Side-chain swaps in a nanobody against Cmr5

The target was Cmr5, a CRISPR type III-B/RAMP module-associated protein from Chloroflexota, or possibly one domain of it. The site lay across a helical surface.

Target sequence: MNPEQNLDYLAAKHAQKTVEAGLDENLITKTLGVLQENGVYACFLYLMANNSSTAVDQILDMLKEKAFGFNPPPRTDTDATDTDALEFATYITADLQRLLLAKECLEQMLIYARYGAKAADKQ

Starting nanobody: QVQLVESGGGLVQPRGSLRLSCAASGFTSSIIAMSWYRQAPGKEREMVSTIILKKGKINYSDSVKGRFTISRDNAKNTVYLHMNSLKPEDTAVYYCNAAAKGEFPWGQGTQVTVSS

Predicted complex (target, then binder):
Amino acid sequence: MNPEQNLDYLAAKHAQKTVEAGLDENLITKTLGVLQENGVYACFLYLMANNSSTAVDQILDMLKEKAFGFNPPPRTDTDATDTDALEFATYITADLQRLLLAKECLEQMLIYARYGAKAADKQ
Amino acid sequence: QVQLVESGGGLVQPRGSLRLSCAASGFTSSIIAMSWYRQAPGKEREMVSTIILKKGKINYSDSVKGRFTISRDNAKNTVYLHMNSLKPEDTAVYYCNAAAKGEFPWGQGTQVTVSS
Repeated sequence: MNPEQNLDYLAAKHAQKTVEAGLDENLITKTLGVLQENGVYACFLYLMANNSSTAVDQILDMLKEKAFGFNPPPRTDTDATDTDALEFATYITADLQRLLLAKECLEQMLIYARYGAKAADKQ
Repeated sequence: QVQLVESGGGLVQPRGSLRLSCAASGFTSSIIAMSWYRQAPGKEREMVSTIILKKGKINYSDSVKGRFTISRDNAKNTVYLHMNSLKPEDTAVYYCNAAAKGEFPWGQGTQVTVSS
């Protein structure tokens, strides 16, 4: 298996980048809760409401990796980052296979990021 | 905290119309977006429509695009879902949600039934 096609590897890679960007453990924990209880679309909305564009960008970077094979429609407003995230989330949640794959990988990413944030706090 | 109360659900015939309302109260200044979701028995809750309050940007799921319209009144604390050309597949409990700072509240839900 190509490492870039290993969803566990991608989750860990982007989790590390999220922790390096300074996302704190509390926000990660609450975001994981929203994902688990309310789904992928809700997860994006929650991060946007908490001014966490870095986390939104890192999640988008992960889910746009070739390994997912996603082919989202063109953006309708190229100047609006939150519009891109919600349009992408709509695309993901419109198909059960895309939704299940995205949710699984995103959940693993947040679990790894929480662990990484805990380790960073101890230093 | 933010409180949400939905109303306007009911029984409607196919190709009919219905308007749902969601009134927000409490710390409403923290709300950045309001959404409608729906959940049919045995299915996951799915997004129907979102409005980003500050920018007025609206997003719809593909299954309702062109048939449903989300809007808000001048008070900016109430959103509506105008549902037209209703199909039996639209039968679900409809939930209002707010994306707010530090919280993600839900309303109690309102039943919409489209009889075949």

Numbering ran sequentially along each chain and followed no antibody scheme. All structures, and all verdicts on binding, were computed rather than measured. A script chose the swaps, making each variant from the parent, the best nanobody up to that point.

N59W replaced a CDR2 asparagine that hydrogen-bonded to target Tyr41. In the prediction, it seemed to hurt binding badly. No reliable pose emerged, perhaps because the indole was too bulky for this spot.

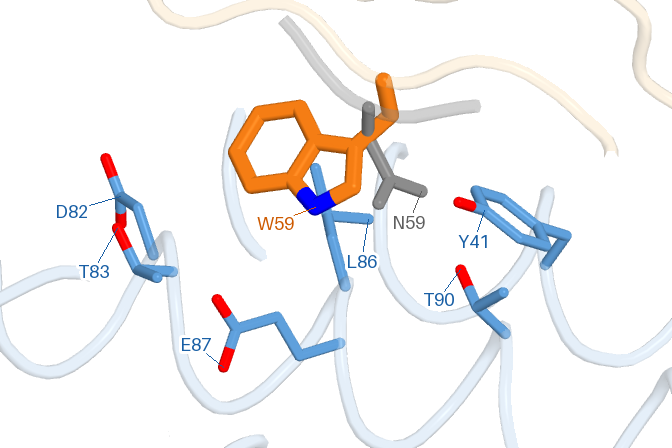
N59W near target Tyr41, Leu86 and Thr90, with the old side chain gray, the new one orange and target residues blue. The close-ups each come from a single predicted structure, whose polar contacts are dashed; the discussion ignores those that don't recur across predictions.

F104L changed a CDR3 ring that lay against target Val34, Asn38, Ala42, Leu45 and Tyr46. It basically left predicted binding as it was, and the parent was kept. Leucine retained only the Ala42 contact, so the contacts did not explain the tolerance.

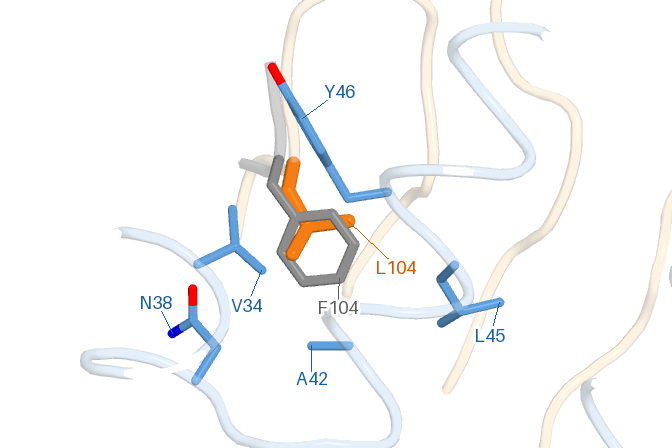
F104L among target Val34, Asn38, Ala42, Leu45 and Tyr46.

N97Y enlarged a CDR3 residue with no consistent target contact. The variant's computed affinity sank far below the parent's. The complex could not be placed reliably; the ring may have crowded the base of the loop.

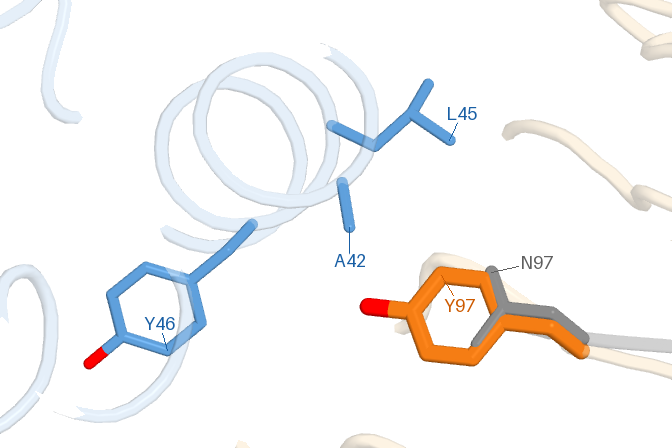
N97Y near target Ala42, Leu45 and Tyr46.

I32R replaced a CDR1 isoleucine resting on target Met48 and Ala49. Predicted affinity rose, and this variant became the parent. Arginine kept the Ala49 contact, while binder Ala100 gained a backbone hydrogen bond to target Asn50, suggesting a partly indirect benefit.

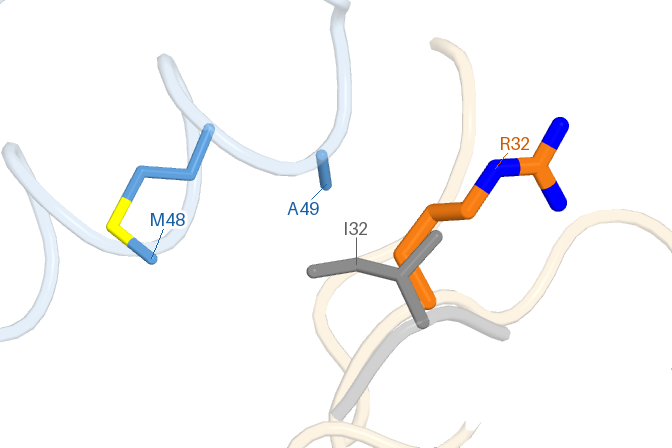
I32R beside target Met48 and Ala49.

K57S, I58T and G102D came together. In CDR2, Lys57 had grazed target Thr83 and Ile58 had no regular partner; in CDR3, the Gly102 backbone bonded to target Asn50. With these swaps, binding was expected to be better, and all were carried forward. Ser57 hydrogen-bonded to target Asp82, Thr58 brushed target Thr83, and Asp102 kept the backbone bond while adding a salt bridge to target Lys30. The new polar pairs plausibly outweighed binder Ile52's lost packing against target Leu86, though no swap could be credited alone.

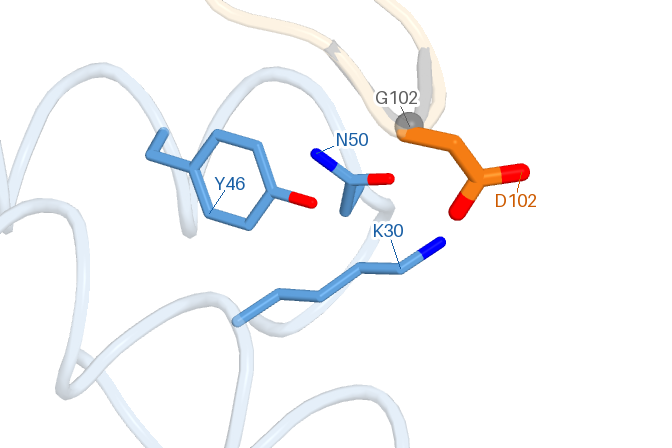
G102D with target Lys30, Tyr46 and Asn50.

I52G, S57G and D102Y altered the binder's partners for target Asp82 and Lys30, along with Ile52, which skimmed target Met48, Asp82, Thr83 and Leu86. The set seemed to hurt modelled binding severely. Neither glycine held a contact, Tyr102 kept only the backbone bond, and framework Met47 came off target Thr90. Lost polar pairs and a floppier CDR2 were both plausible causes.

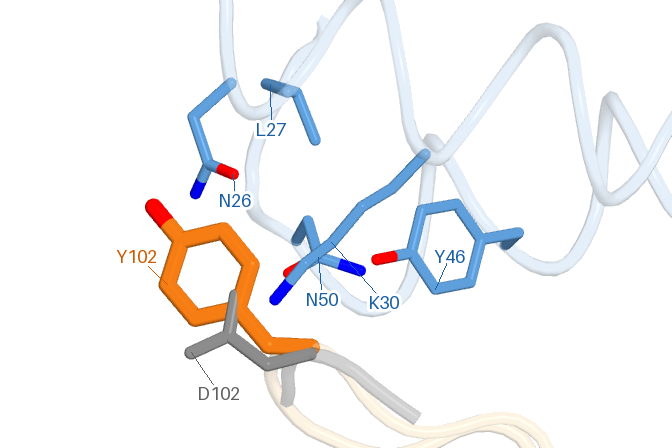
D102Y near target Lys30, Tyr46 and Asn50.

F104V shrank the ring covering the target patch around Ala42. What it did was sharply reduce predicted binding. Valine reached only target Val34 and Tyr46, and binder Asp102 lost its backbone bond, although binder Thr50 gained packing on target Tyr41 and Leu45. Being shorter than leucine and branched nearer the backbone, valine probably filled the patch poorly.

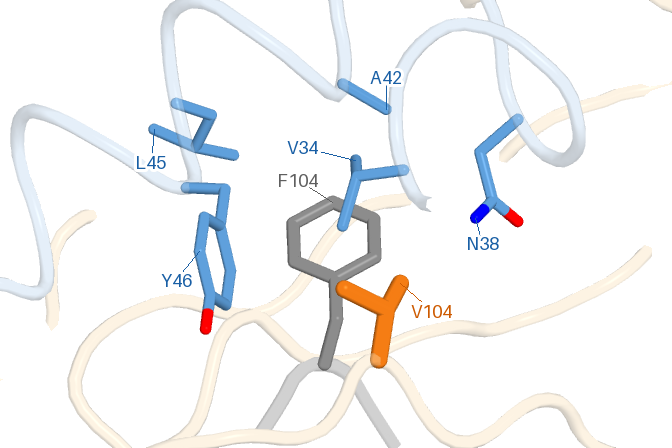
F104V with target Val34, Ala42 and Tyr46.

R32N, N59S and D102G were combined. In this parent, Arg32 bonded to the backbone of target Met48, Asn59 bonded to target Tyr41 and Thr90 and leaned on Leu86, and Asp102 paired with target Lys30. Predicted affinity dropped far below the parent's. Those bonds vanished: Asn32 still rested on target Ala49, Ser59 only grazed its neighbors, and Gly102 kept just the backbone bond. The shorter residues probably lacked the reach.

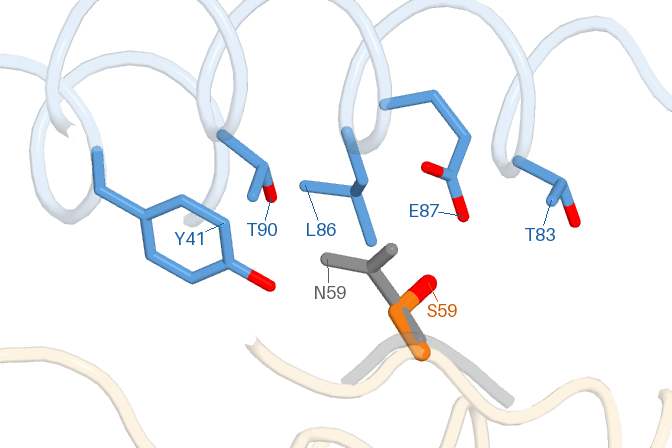
N59S near target Tyr41, Leu86 and Thr90.

D102L, E103D and F104G rewrote the CDR3 stretch that bridged to target Lys30, brushed Tyr46 and covered the Ala42 patch. Computed affinity fell steeply. There was no dependable pose to inspect, but removing both the charge and the ring likely left the loop little grip.

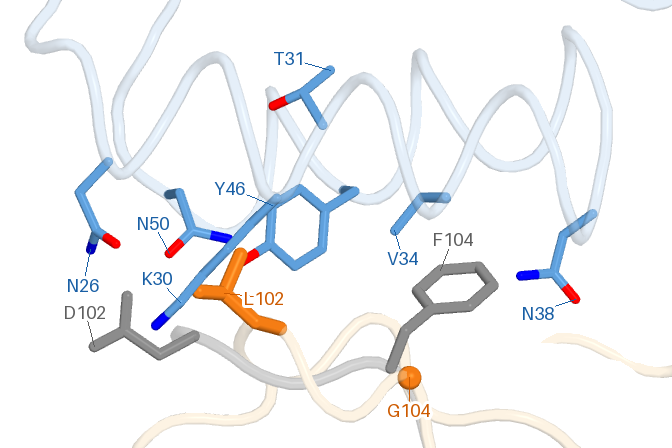
D102L and F104G laid onto the parent's pose, near target Lys30, Val34, Tyr46 and Asn50.

D102E lengthened the acid paired with target Lys30. Binding was expected to be comparable, and the parent stayed. Glutamate preserved the salt bridge and the backbone bond to target Asn50, while binder Ile52 picked up target Asp82. The flexible lysine could presumably meet either acid.

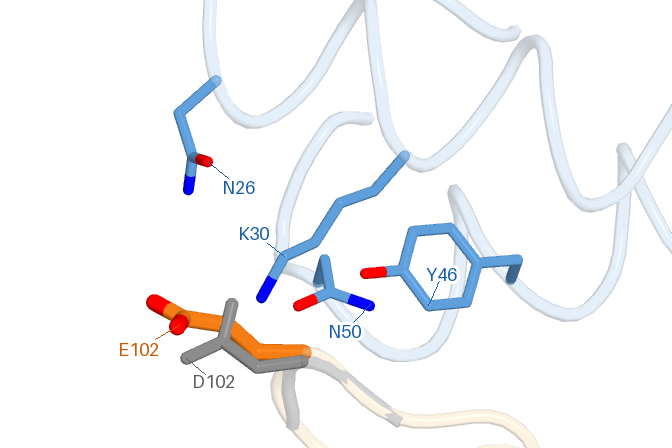
D102E beside target Lys30 and Asn50.

N97I, A100Y and K101E all fell in CDR3. Asn97 had grazed target Leu45, Ala100 had a backbone bond to target Asn50, and Lys101 had skimmed target Ala49 and Asn50. Together they seemed to hurt predicted binding. Positions 100 and 102 lost their bonds to Asn50, and framework Trp106 lost its bond to target Asn38. New packing on target Leu45 and a salt bridge from binder Lys55 to target Asp82 apparently did not compensate.

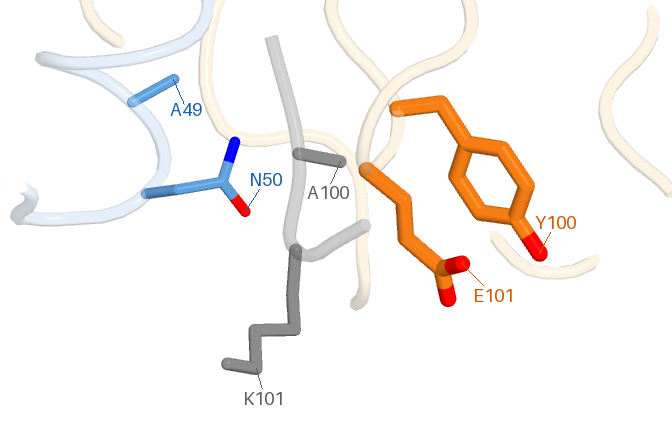
K101E and A100Y near target Ala49 and Asn50.

A99E put an acid where a CDR3 methyl group met target Leu45. Its effect was to reduce modelled binding. Glutamate lay against target Tyr46 instead, binder Phe104 left Leu45, and the CDR3 backbone bonds to target Asn50 broke, although binder Arg32 now bonded there. The larger, charged side chain probably displaced the loop.

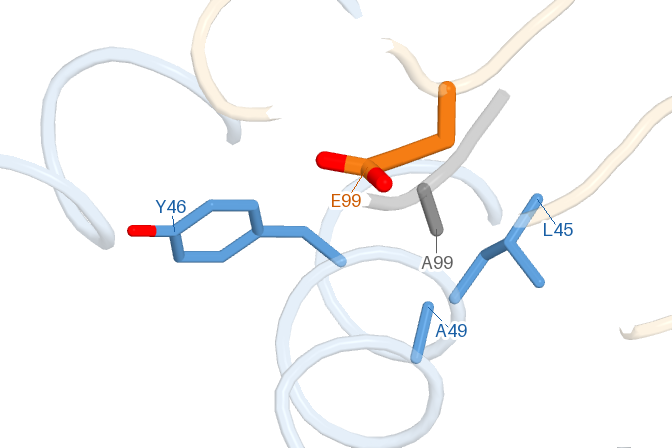
A99E with target Leu45, Tyr46 and Ala49.

T50W, A99R and D102G changed a CDR2 threonine that bonded to target Tyr41 and touched Leu86, the alanine on target Leu45, and the acid facing target Lys30. The variant's expected affinity sank far beneath the parent's. No trustworthy pose resulted; crowding by the large replacements was a reasonable guess.

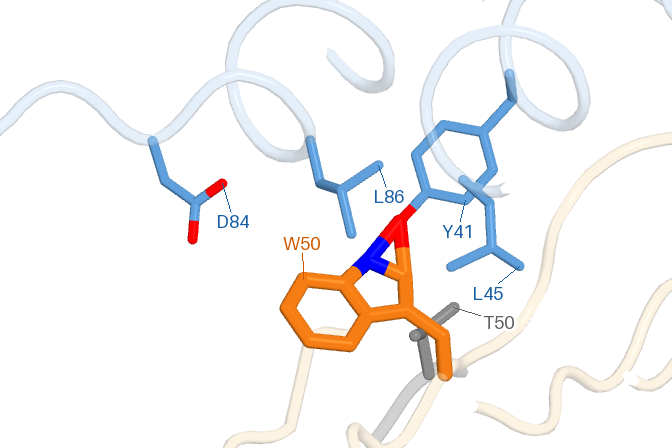
T50W near target Tyr41, Leu45 and Leu86.

T58N, A99Q and F104A affected a light contact with target Thr83 and the packing around target Leu45 and Ala42. Relative to the parent, predicted affinity fell a long way. The pose was uncertain. Losing the ring and enlarging position 99 were both suspects, but could not be separated.

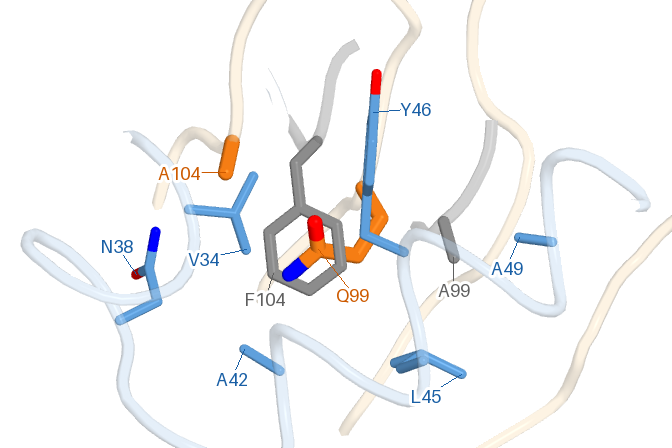
F104A and A99Q among target Val34, Ala42, Leu45 and Tyr46.

A33R replaced a CDR1 alanine that just reached target Leu45. With it, binding was expected to be much poorer. No convincing pose was found, possibly because a long, charged side chain had no room beside that leucine.

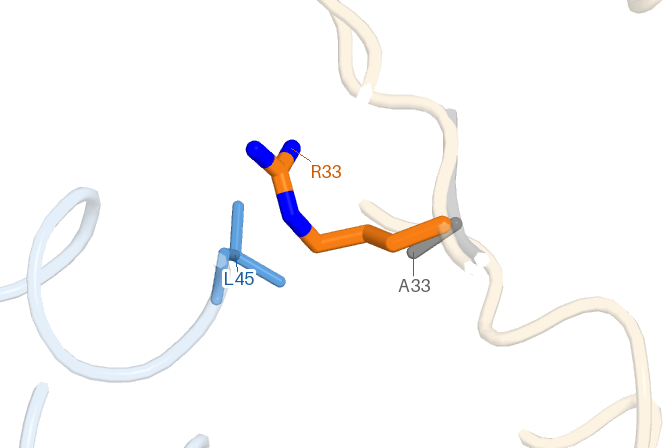
A33R laid onto the parent's pose, beside target Leu45.

F104T exchanged the ring on the target's Ala42 patch for a small polar residue. This seemed to hurt computed binding greatly. Threonine held only target Tyr46, and binder Met47 left target Thr90, though CDR2 gained some packing. As with valine, a short, branched side chain probably underfilled the site.

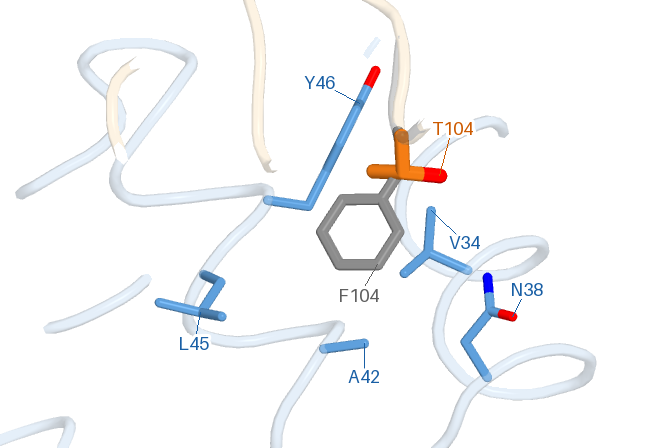
F104T with target Val34, Ala42 and Tyr46.

A100P altered a CDR3 residue whose backbone bonded to target Asn50. What it did was cut predicted binding drastically, leaving no credible pose. Proline lacks an amide hydrogen and restricts the backbone, and either property could have spoiled the loop's fit.

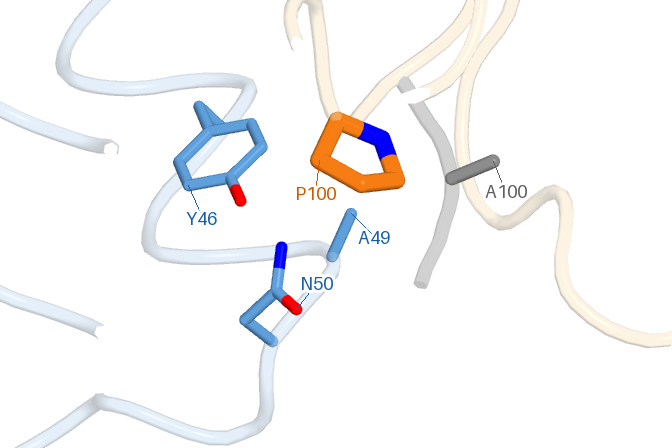
A100P laid onto the parent's pose, near target Tyr46, Ala49 and Asn50.

F104Y added a hydroxyl to the ring seated on the target's Ala42 patch. The variant's modelled affinity ended far below the parent's. Tyrosine kept target Asn38, Ala42 and Tyr46 but lost Val34 and Leu45, and binder Met47 lost target Thr90. The longer, polar tip probably suited this largely nonpolar site poorly.

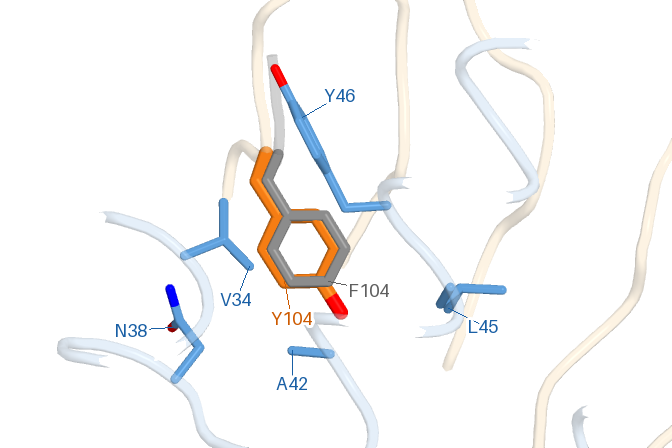
F104Y among target Val34, Asn38, Ala42, Leu45 and Tyr46.

R32W, T58R and D102L replaced residues that, respectively, bonded to the target's Met48 backbone, grazed its Thr83 and paired with its Lys30. Predicted affinity stayed about level, and the parent was retained. Trp32 spread over target Met48, Ala49 and Asp82, Arg58 found no lasting partner, and Leu102 kept only the backbone bond. The tryptophan's packing and a salt bridge from binder Lys55 to target Asp82 may have offset the lost bonds.

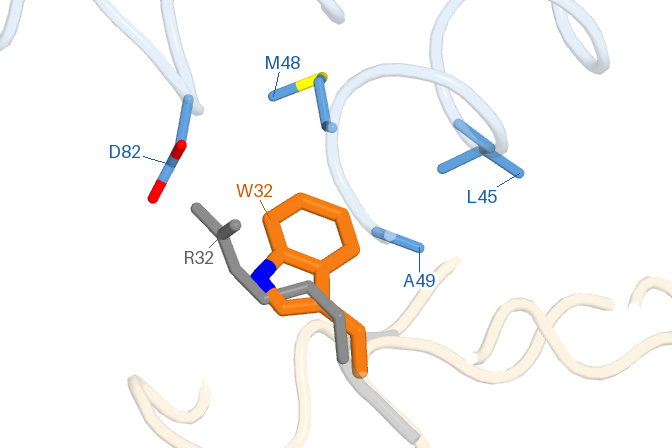
R32W near target Met48, Ala49 and Asp82.

The best design overall carried I32R, K57S, I58T and G102D. It was predicted to bind far better than the start, with moderate confidence in the modelled interface.

Final nanobody: QVQLVESGGGLVQPRGSLRLSCAASGFTSSIRAMSWYRQAPGKEREMVSTIILKKGSTNYSDSVKGRFTISRDNAKNTVYLHMNSLKPEDTAVYYCNAAAKDEFPWGQGTQVTVSS

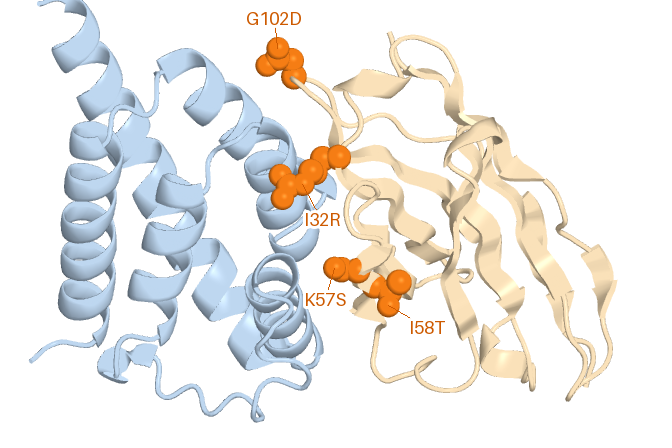
The whole final complex, with the target pale blue, the binder pale orange and side chains that differ from the start as orange spheres.

The predictions favored a sizeable nonpolar side chain at binder position 104, facing target Val34, Asn38, Ala42, Leu45 and Tyr46. Phenylalanine and leucine served about equally, while valine, threonine and tyrosine fared far worse. They also favored alanines at binder positions 33, 99 and 100, with the CDR3 backbone bonded to target Asn50. Compact polar residues, binder Thr50 and Asn59, supplied hydrogen bonds to target Tyr41. Framework Met47 and Trp106 supported the interface but were never varied.

Around that core, the favored binder had Arg32 reaching the target's Met48 backbone, Ser57 facing target Asp82, and either acid at 102 facing target Lys30. This rim appeared more adaptable, since a variant containing both Trp32 and Leu102 held level. The predictions argued against tryptophan at binder position 59, tyrosine at 97, long charged side chains at 33 or 99, and proline at 100.